The target is a bacterial dihydrofolate reductase.

Target sequence: MKIKAIAAMDEGRVIGIKNSLPWDIPEDMRYFMRLTKGHSVLMGRKTFESTPLNSKPLPKRLNIVVTRSPEKYQERESLHFISDPIEFLEKCKSGEISLPSDELWVIGGSHLYEQTMPLWDEAHITLIKGRHEGDAYFPPFEDTFELVSKEEIEPCIFRHFKKK

Starting minibinder sequence: MIEEKEKKADEFVKKGFTEEEEILMTAIIRKLIHGDISLDDEEEELESLDDKDLKQKLRFSILAFMDLIQ

Computed backbone of the complex, before any changes:
């Protein structure tokens, strides 16, 4: 079982503004879809409800949404709501919770990244060239994760990190 | 089967989009299903839109649908 994070941030660590992305970059969106397909995805409620997801679960993935009030939401086979992401992740690592694959992807937002980072095994952090206005930022991670590969496809540098 | 994929596309686009958005998404998805364009070419189909958030929403939904049918 591997816990992986995926995000795109600009040179100023911006990941969002007003519940949306500050950019529209097809290559990064395709990268996200390709890496997460067939696996579980974990996200905060604000991320689930924001653009571009717009409260729609991703097909071919187990969708897990963190909310303080999971009982308010109607669950489906591929869409579940939880209140404690740390407890959930620890149960996945121990085998108490069985997932459809051996990968779980943390896909945002800022608070969930910061809260769950001690449990990540790997991180895929795309660097978007430029600086954008934002109100949400990616937490510092470079002290605990090391770059193992990168691929530059303008305007992105796709970067893969593993826990040191 | 193309016909089955087109039926699924029609059902998919009715969820949470305006009529104009449904028409545009359906046109793009059908071109993708028939192989008339690639996913890289999809960028040009949405390029005329000025609304960044709308472009993101539509692109994400098209990609999600293509994942569903593969």
């Amino acid at each position: 079982m591997k816990i992986k994070a995926i995000a795109a941030m600009d040179e100023g660590r911006v990941i969002g503004i007003k519940n949306s992305l500050p950019w529209d970059i097809p290559e990064d969106m395709r990268y996200f879809m390709r890496l997460t397909k067939g696996h579980s995805v974990l996200m905060g409620r604000k991320t689930f409800e924001s653009t571009p997801l717009n409260s729609k679960p991703l097909p071919k993935r187990l969708n897990i949404v963190v909310t303080r009030s999971p009982e308010k939401y109607q669950e489906r086979e591929s869409l579940h709501f939880i209140s404690d992401p740390i407890e959930f992740l620890e149960k996945c690592k121990s085998g108490e919770i069985s997932l459809p694959s051996d990968e779980l992807w943390v896909i945002g937002g800022s608070h969930l990244y910061e809260q769950t980072m001690p449990l990540w095994d790997e991180a895929h952090i795309t660097l978007i060239k430029g600086r954008h206005e934002g109100d949400a930022y990616f937490p510092p991670f470079e002290d605990t994760f090391e770059l193992v590969s990168k691929e530059e496809i303008e305007p992105c540098i796709f970067r893969h990190f593993k826990k040191k | 089967m193309i016909e089955e994929k087109e039926k699924k596309a029609d059902e998919f686009v009715k969820k949470g989009f305006t009529e104009e958005e449904e028409i545009l998404m359906t046109a793009i998805i059908r071109k993708l299903i028939h192989g008339d364009i690639s996913l890289d070419d999809e960028e040009e189909e949405l390029e005329s839109l000025d609304d960044k958030d709308l472009k993101q929403k539509l692109r994400f939904s098209i990609l999600a649908f293509m994942d569903l049918i593969q």

All structures and binding outcomes here were predicted by computation, and none was measured in an experiment.

## Step 1: L63I and Q70M

Substituting L63I and Q70M in the binder gave a large predicted loss. L63, on the binder's fourth helix, had lain against the target's M29, R30 and M33, while the terminal Q70 had only grazed target K37 and K60. The variant could not be placed reliably on the target, so neither substitution could be singled out. The starting sequence remained the working design.

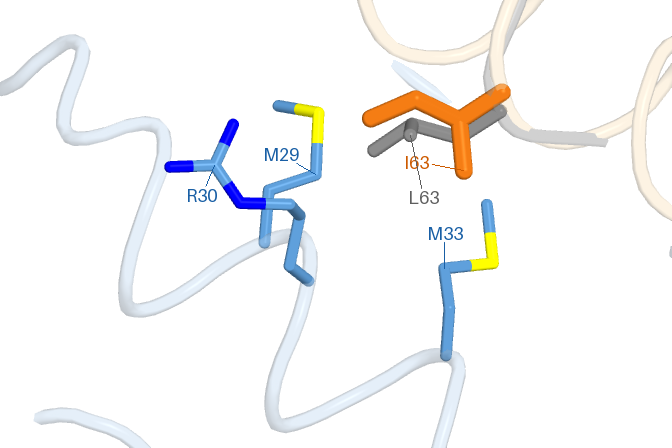
L63I beside target M29, R30 and M33, with the old side chain in gray, the new one in orange and target residues in blue. These views use one predicted model apiece and draw its polar contacts as dashes; a bond that most other predictions lack is treated as absent in the text.

## Step 2: L39I and S61N

L39I with S61N was predicted to be helpful, and the pair entered the working design. On the third helix, L39 had brushed target R30, whereas I39 made no lasting contact. On the fourth, N61 came lightly against target P52 and K56, where serine had held nothing. Binder F12 also settled against target K56. Better contact with that target loop may explain the gain, though the substitutions were not tested separately.

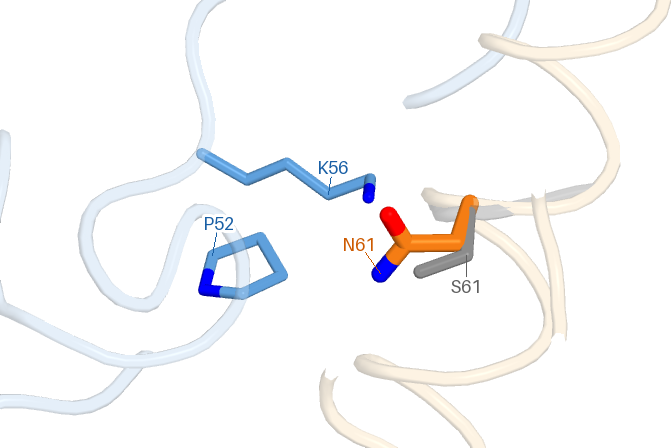
S61N with target P52 and K56.

## Step 3: Q56I

Q56I produced a large predicted gain and was carried forward. The glutamine, on the fourth helix, had hydrogen-bonded to the backbone of target L21 and W23 and rested against L21 and D24. Isoleucine gave up those bonds but packed against L21, W23, D24, M29, T51 and P52. This largely nonpolar pocket apparently rewarded filling more than hydrogen bonding. Binder K15 also gained a backbone hydrogen bond with target K56.

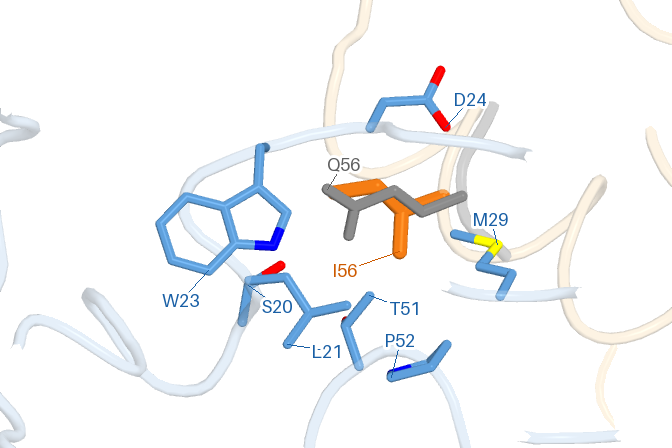
Q56I among target S20, L21, W23, D24, M29, T51 and P52.

## Step 4: I56M and F60G

Together, I56M and F60G were predicted to be very harmful. Methionine lost the isoleucine's contacts with target W23 and M29. Binder F60 had occupied a hydrophobic patch formed by target M29, F32, M33, P52, L53 and L58, which glycine could barely reach. Removing the ring was probably the greater cost, and glycine also tends to destabilize helices, but the two effects were not separated.

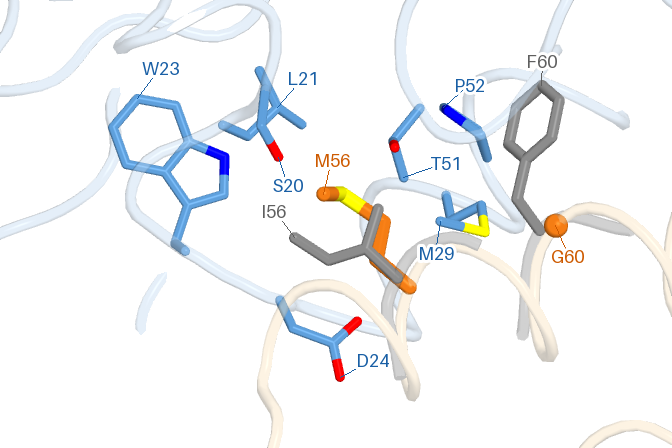
The I56M and F60G variant, with target S20, L21, W23, D24, M29, T51 and P52.

## Step 5: D40E and K55E

A large predicted loss followed D40E and K55E. Binder D40, on the third helix, had formed a salt bridge with target R30, which the longer glutamate did not keep. K55 had been at the fringe of target D24, and E55 put a negative charge against that aspartate. Binder K52 also lost its hold on target L21 and P22. Charge repulsion was a plausible cause, alongside the missing bridge.

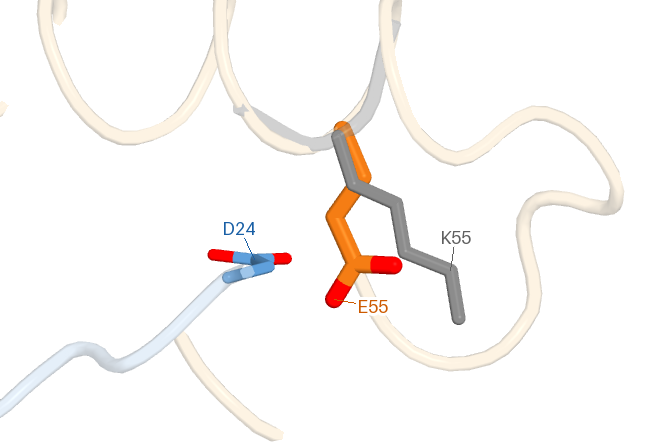
K55E next to target D24.

## Step 6: D53N

D53N was predicted to be harmless, but offered no advantage and was not kept. Aspartate and asparagine both hydrogen-bonded to target S20 from the fourth helix, suggesting that this contact did not need a negative charge.

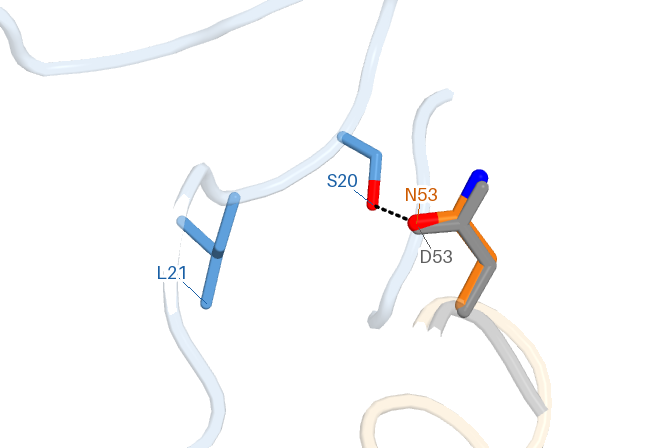
D53N with target S20 and L21.

## Step 7: L63D

L63D led to a large predicted loss. The aspartate formed a salt bridge with target R30 but gave up the leucine's packing on M29, R30 and M33. The bridge from binder D67 to target R61 disappeared too. A new ion pair was evidently poor compensation for uncovering the methionines on this target helix.

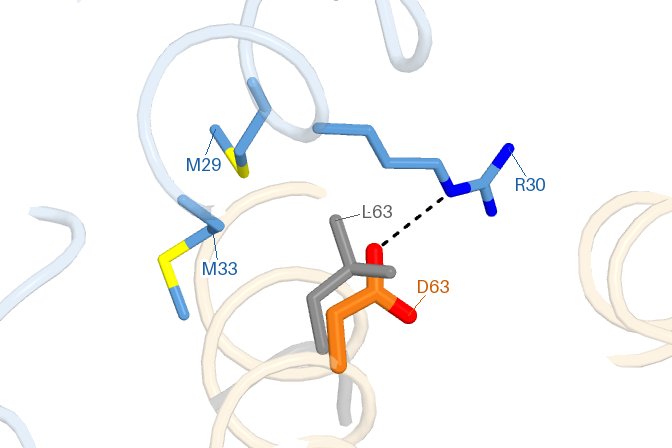
L63D against target M29, R30 and M33.

## Step 8: L68R

The prediction for L68R was a loss. Near the end of the fourth helix, arginine still lay on target P59, as leucine had. However, binder F12 lost its backbone hydrogen bond with target K56, and binder I56 lost contact with target M29. A positive charge may have been unwelcome near target K60 and R61, although no direct repulsion was seen.

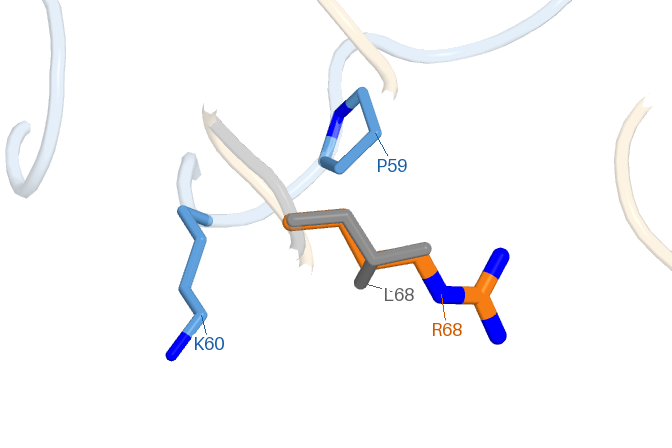
L68R near target P59 and K60.

## Step 9: K7E and R59F

K7E and R59F left predicted binding about the same and were not adopted. Position 7, on the first helix, stayed clear of the target. Binder R59 had bridged to target D24 and packed on P26 and M29. Phenylalanine kept the packing and extended it to R30, while binder K55 took over the salt bridge to D24. That exchange may have covered for the missing arginine.

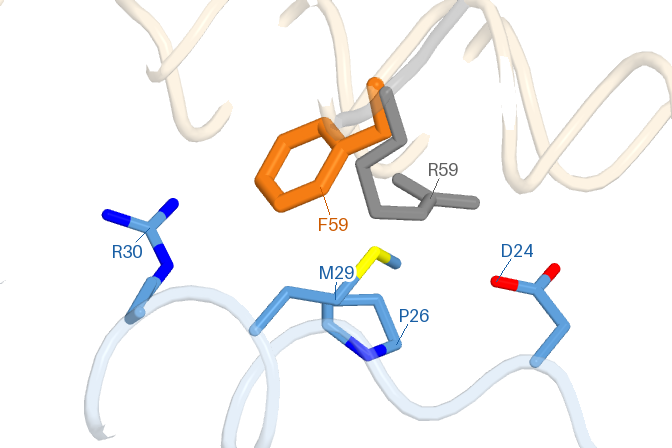
R59F with target D24, P26, M29 and R30.

## Step 10: I56Q and D67E

Combining I56Q with D67E was predicted to be strongly harmful. The restored glutamine hydrogen-bonded to the backbone of target W23 but lacked the packing on M29, T51 and P52. E67, like D67, rested on target K37 and bridged to R61. Given step 3, the loss of isoleucine most likely accounted for the decline.

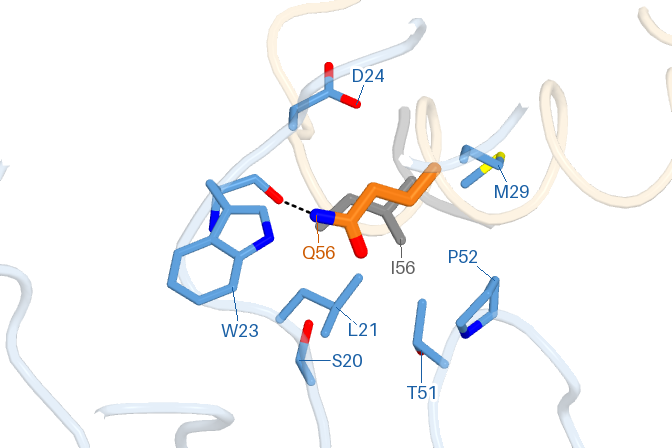
I56Q among target S20, L21, W23, D24, M29, T51 and P52.

## Step 11: F12L

F12L brought a predicted loss. From the first helix, F12 had packed against target K56 and shared a backbone hydrogen bond with it, and leucine maintained neither contact. The hydrogen bond from binder N61 to the backbone of target P52 also went. The aromatic ring may have helped seat the binder against this loop.

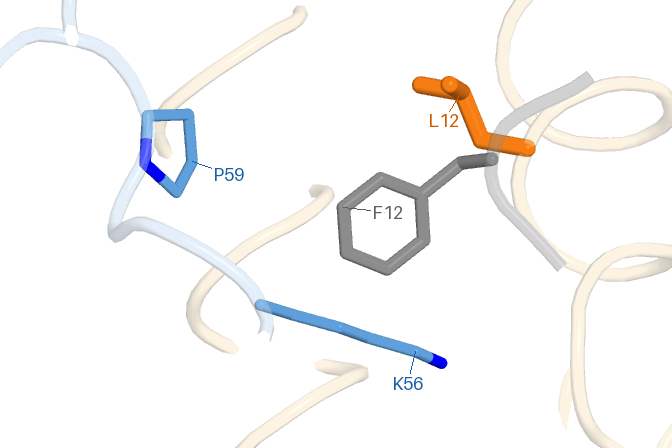
F12L near target K56 and P59.

## Step 12: L68F

With L68F, the predicted loss was large. Phenylalanine retained the leucine's contact with target P59 and added K60, while binder A64 reached target M33. These contacts did not explain the outcome, and they showed that touching more of the target need not improve a design.

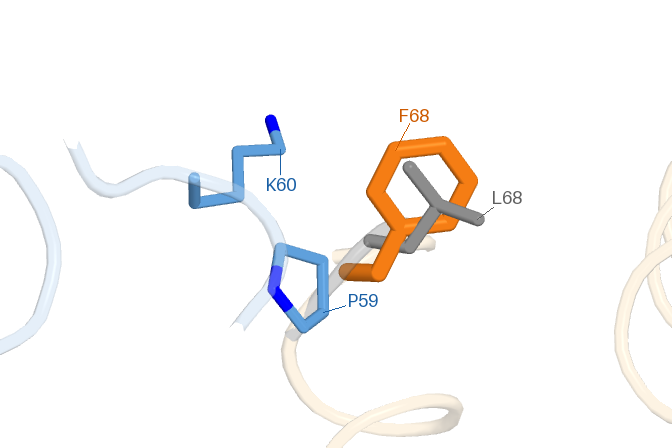
L68F beside target P59 and K60.

## Step 13: K55N and R59F

K55N paired with R59F was predicted to be severely harmful. No dependable binding arrangement emerged, so new contacts could not be assessed. R59F had been tolerated in step 9, when binder K55 supplied the bridge to target D24. Removing both positive charges probably left that aspartate without a partner, although K55N was never tested alone.

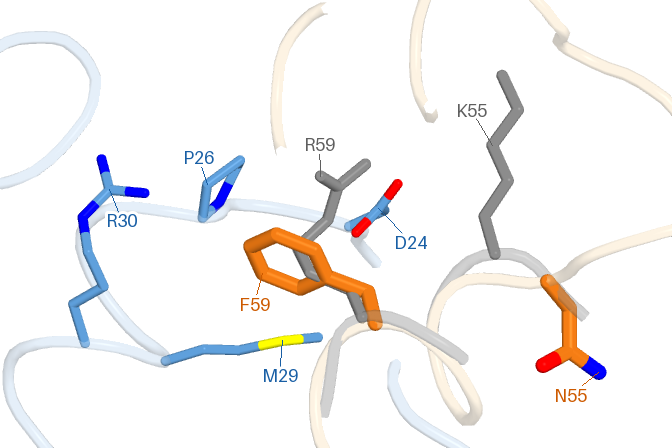
The K55N and R59F variant overlaid on the working design's pose, with target D24, P26, M29 and R30.

## Step 14: I56T and A64F

I56T and A64F gave a large predicted loss, and the variant's position on the target was uncertain. Threonine would offer less nonpolar surface to the pocket that isoleucine had filled. Phenylalanine might crowd target P59, against which the small A64 had fitted. Either or both could have been responsible.

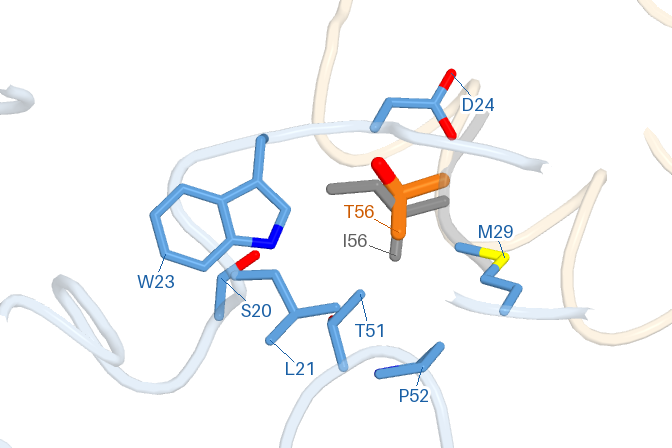
I56T with target S20, L21, W23, D24, M29, T51 and P52.

## Step 15: R59K

R59K was predicted to be neutral, and the working design kept its arginine. Lysine preserved the salt bridge with target D24 and the packing on M29, though not on P26. Either long, positive side chain seemed adequate here.

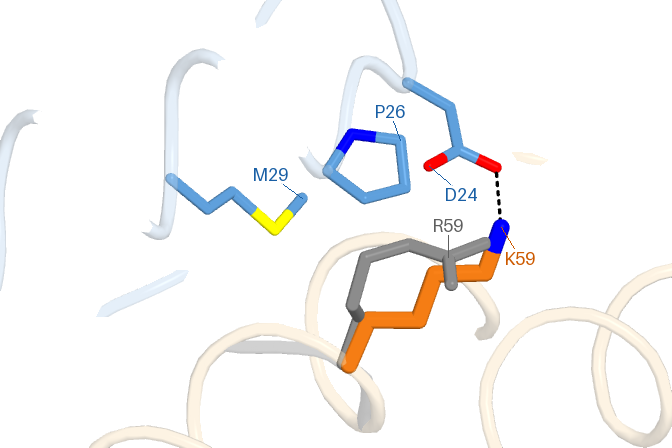
R59K with target D24, P26 and M29.

## Step 16: D40E and K52R

D40E with K52R made little predicted difference and was set aside. E40 again failed to bridge to target R30. On the fourth helix, R52 moved the lysine's hydrogen bond from the backbone of target L21 to that of P22, and packed on W23 as well as P22. Unless arginine was compensating, the D40 bridge was dispensable, which pointed to K55E as the main problem in step 5.

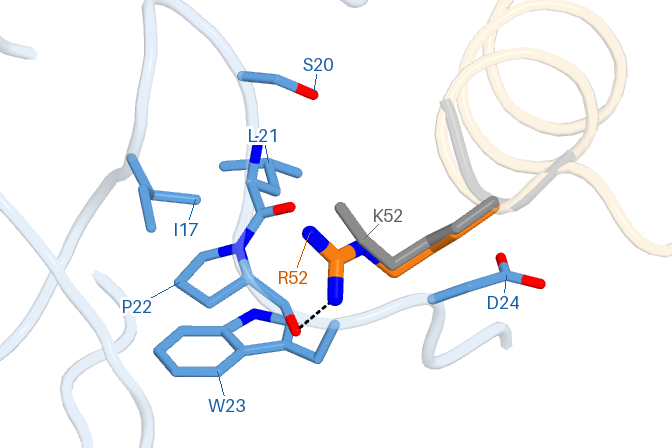
K52R along target I17, S20, L21, P22, W23 and D24.

## Step 17: R59W and L68D

The pair R59W and L68D was predicted to be harmful. Tryptophan kept only the contact with target P26, losing M29 and the D24 bridge, and binder E42 came close to the like-charged D24. D68 stayed on target P59 and gained a salt bridge with K60. That bridge did not rescue the variant, and the loss could not be assigned to one substitution.

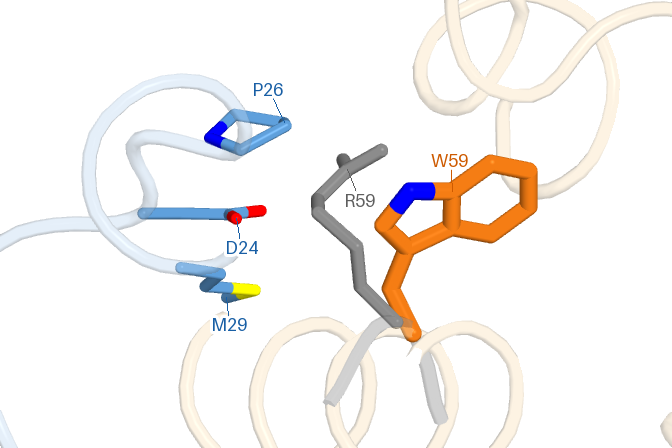
R59W near target D24, P26 and M29.

## Step 18: F12Y

F12Y was predicted to be harmless, with no gain to carry forward. Tyrosine preserved both the packing and the backbone hydrogen bond with target K56. Set against the leucine of step 11, this supported a preference for an aromatic ring.

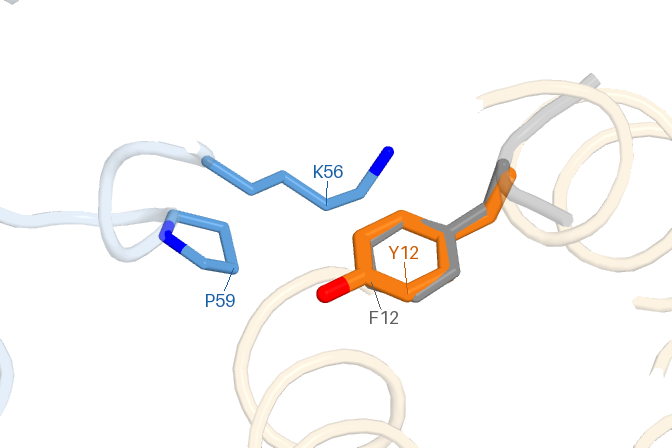
F12Y near target K56 and P59.

## Step 19: R59K and L63E

R59K and L63E together caused a large predicted loss. K59 still bridged to target D24 but no longer packed on P26 or M29. E63 bridged to target R30 and touched M29, yet lost M33. Since R59K alone had been neutral, L63E was the likely cause, echoing the aspartate in step 7.

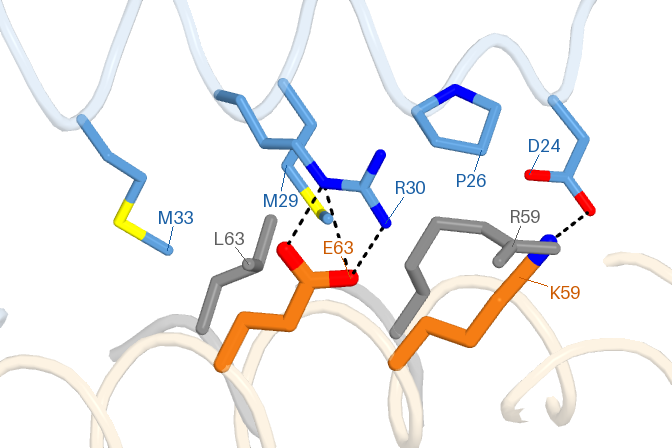
L63E and R59K with target D24, P26, M29, R30 and M33.

## The resulting design

The best design was the one reached in step 3, carrying L39I, Q56I and S61N. Its predicted binding was far better than that of the starting design, and its interface was modelled with confidence.

Final sequence: MIEEKEKKADEFVKKGFTEEEEILMTAIIRKLIHGDISIDDEEEELESLDDKDLKIKLRFNILAFMDLIQ

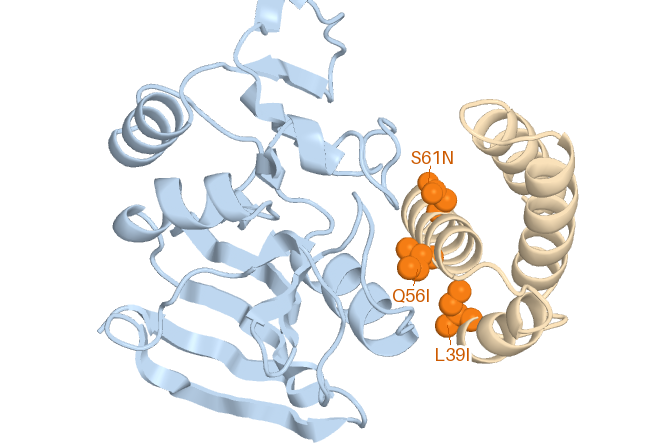
The final complex, with the target in pale blue, the binder in pale orange and the side chains that differ from the start as orange spheres.

## What the predictions favor

The predictions favor a nonpolar core on the binder's fourth helix. Position 56 did best with isoleucine, filling the pocket between target L21, W23, M29, T51 and P52. F60 covered the neighboring hydrophobic patch, although it was only changed as part of a pair. L63 lay across target M29 and M33, and both variants with an acid there fared much worse despite bridging to R30.

Around that core, the predictions favor a positive partner for target D24, preferably arginine or lysine at binder position 59 with K55 retained. An acid at 55, or removal of both charges, is best avoided. Position 12 preferred phenylalanine or tyrosine against target K56, and N61, introduced together with I39, bonded to the backbone of target P52. Beside target P59, no variant replacing binder A64 or L68 matched the working design.

The polar edge appeared more forgiving: binder position 53 accepted aspartate or asparagine, and arginine at 52 was tolerated alongside glutamate at 40. Overall, the predictions favor keeping close nonpolar packing over trading it for extra hydrogen bonds or salt bridges.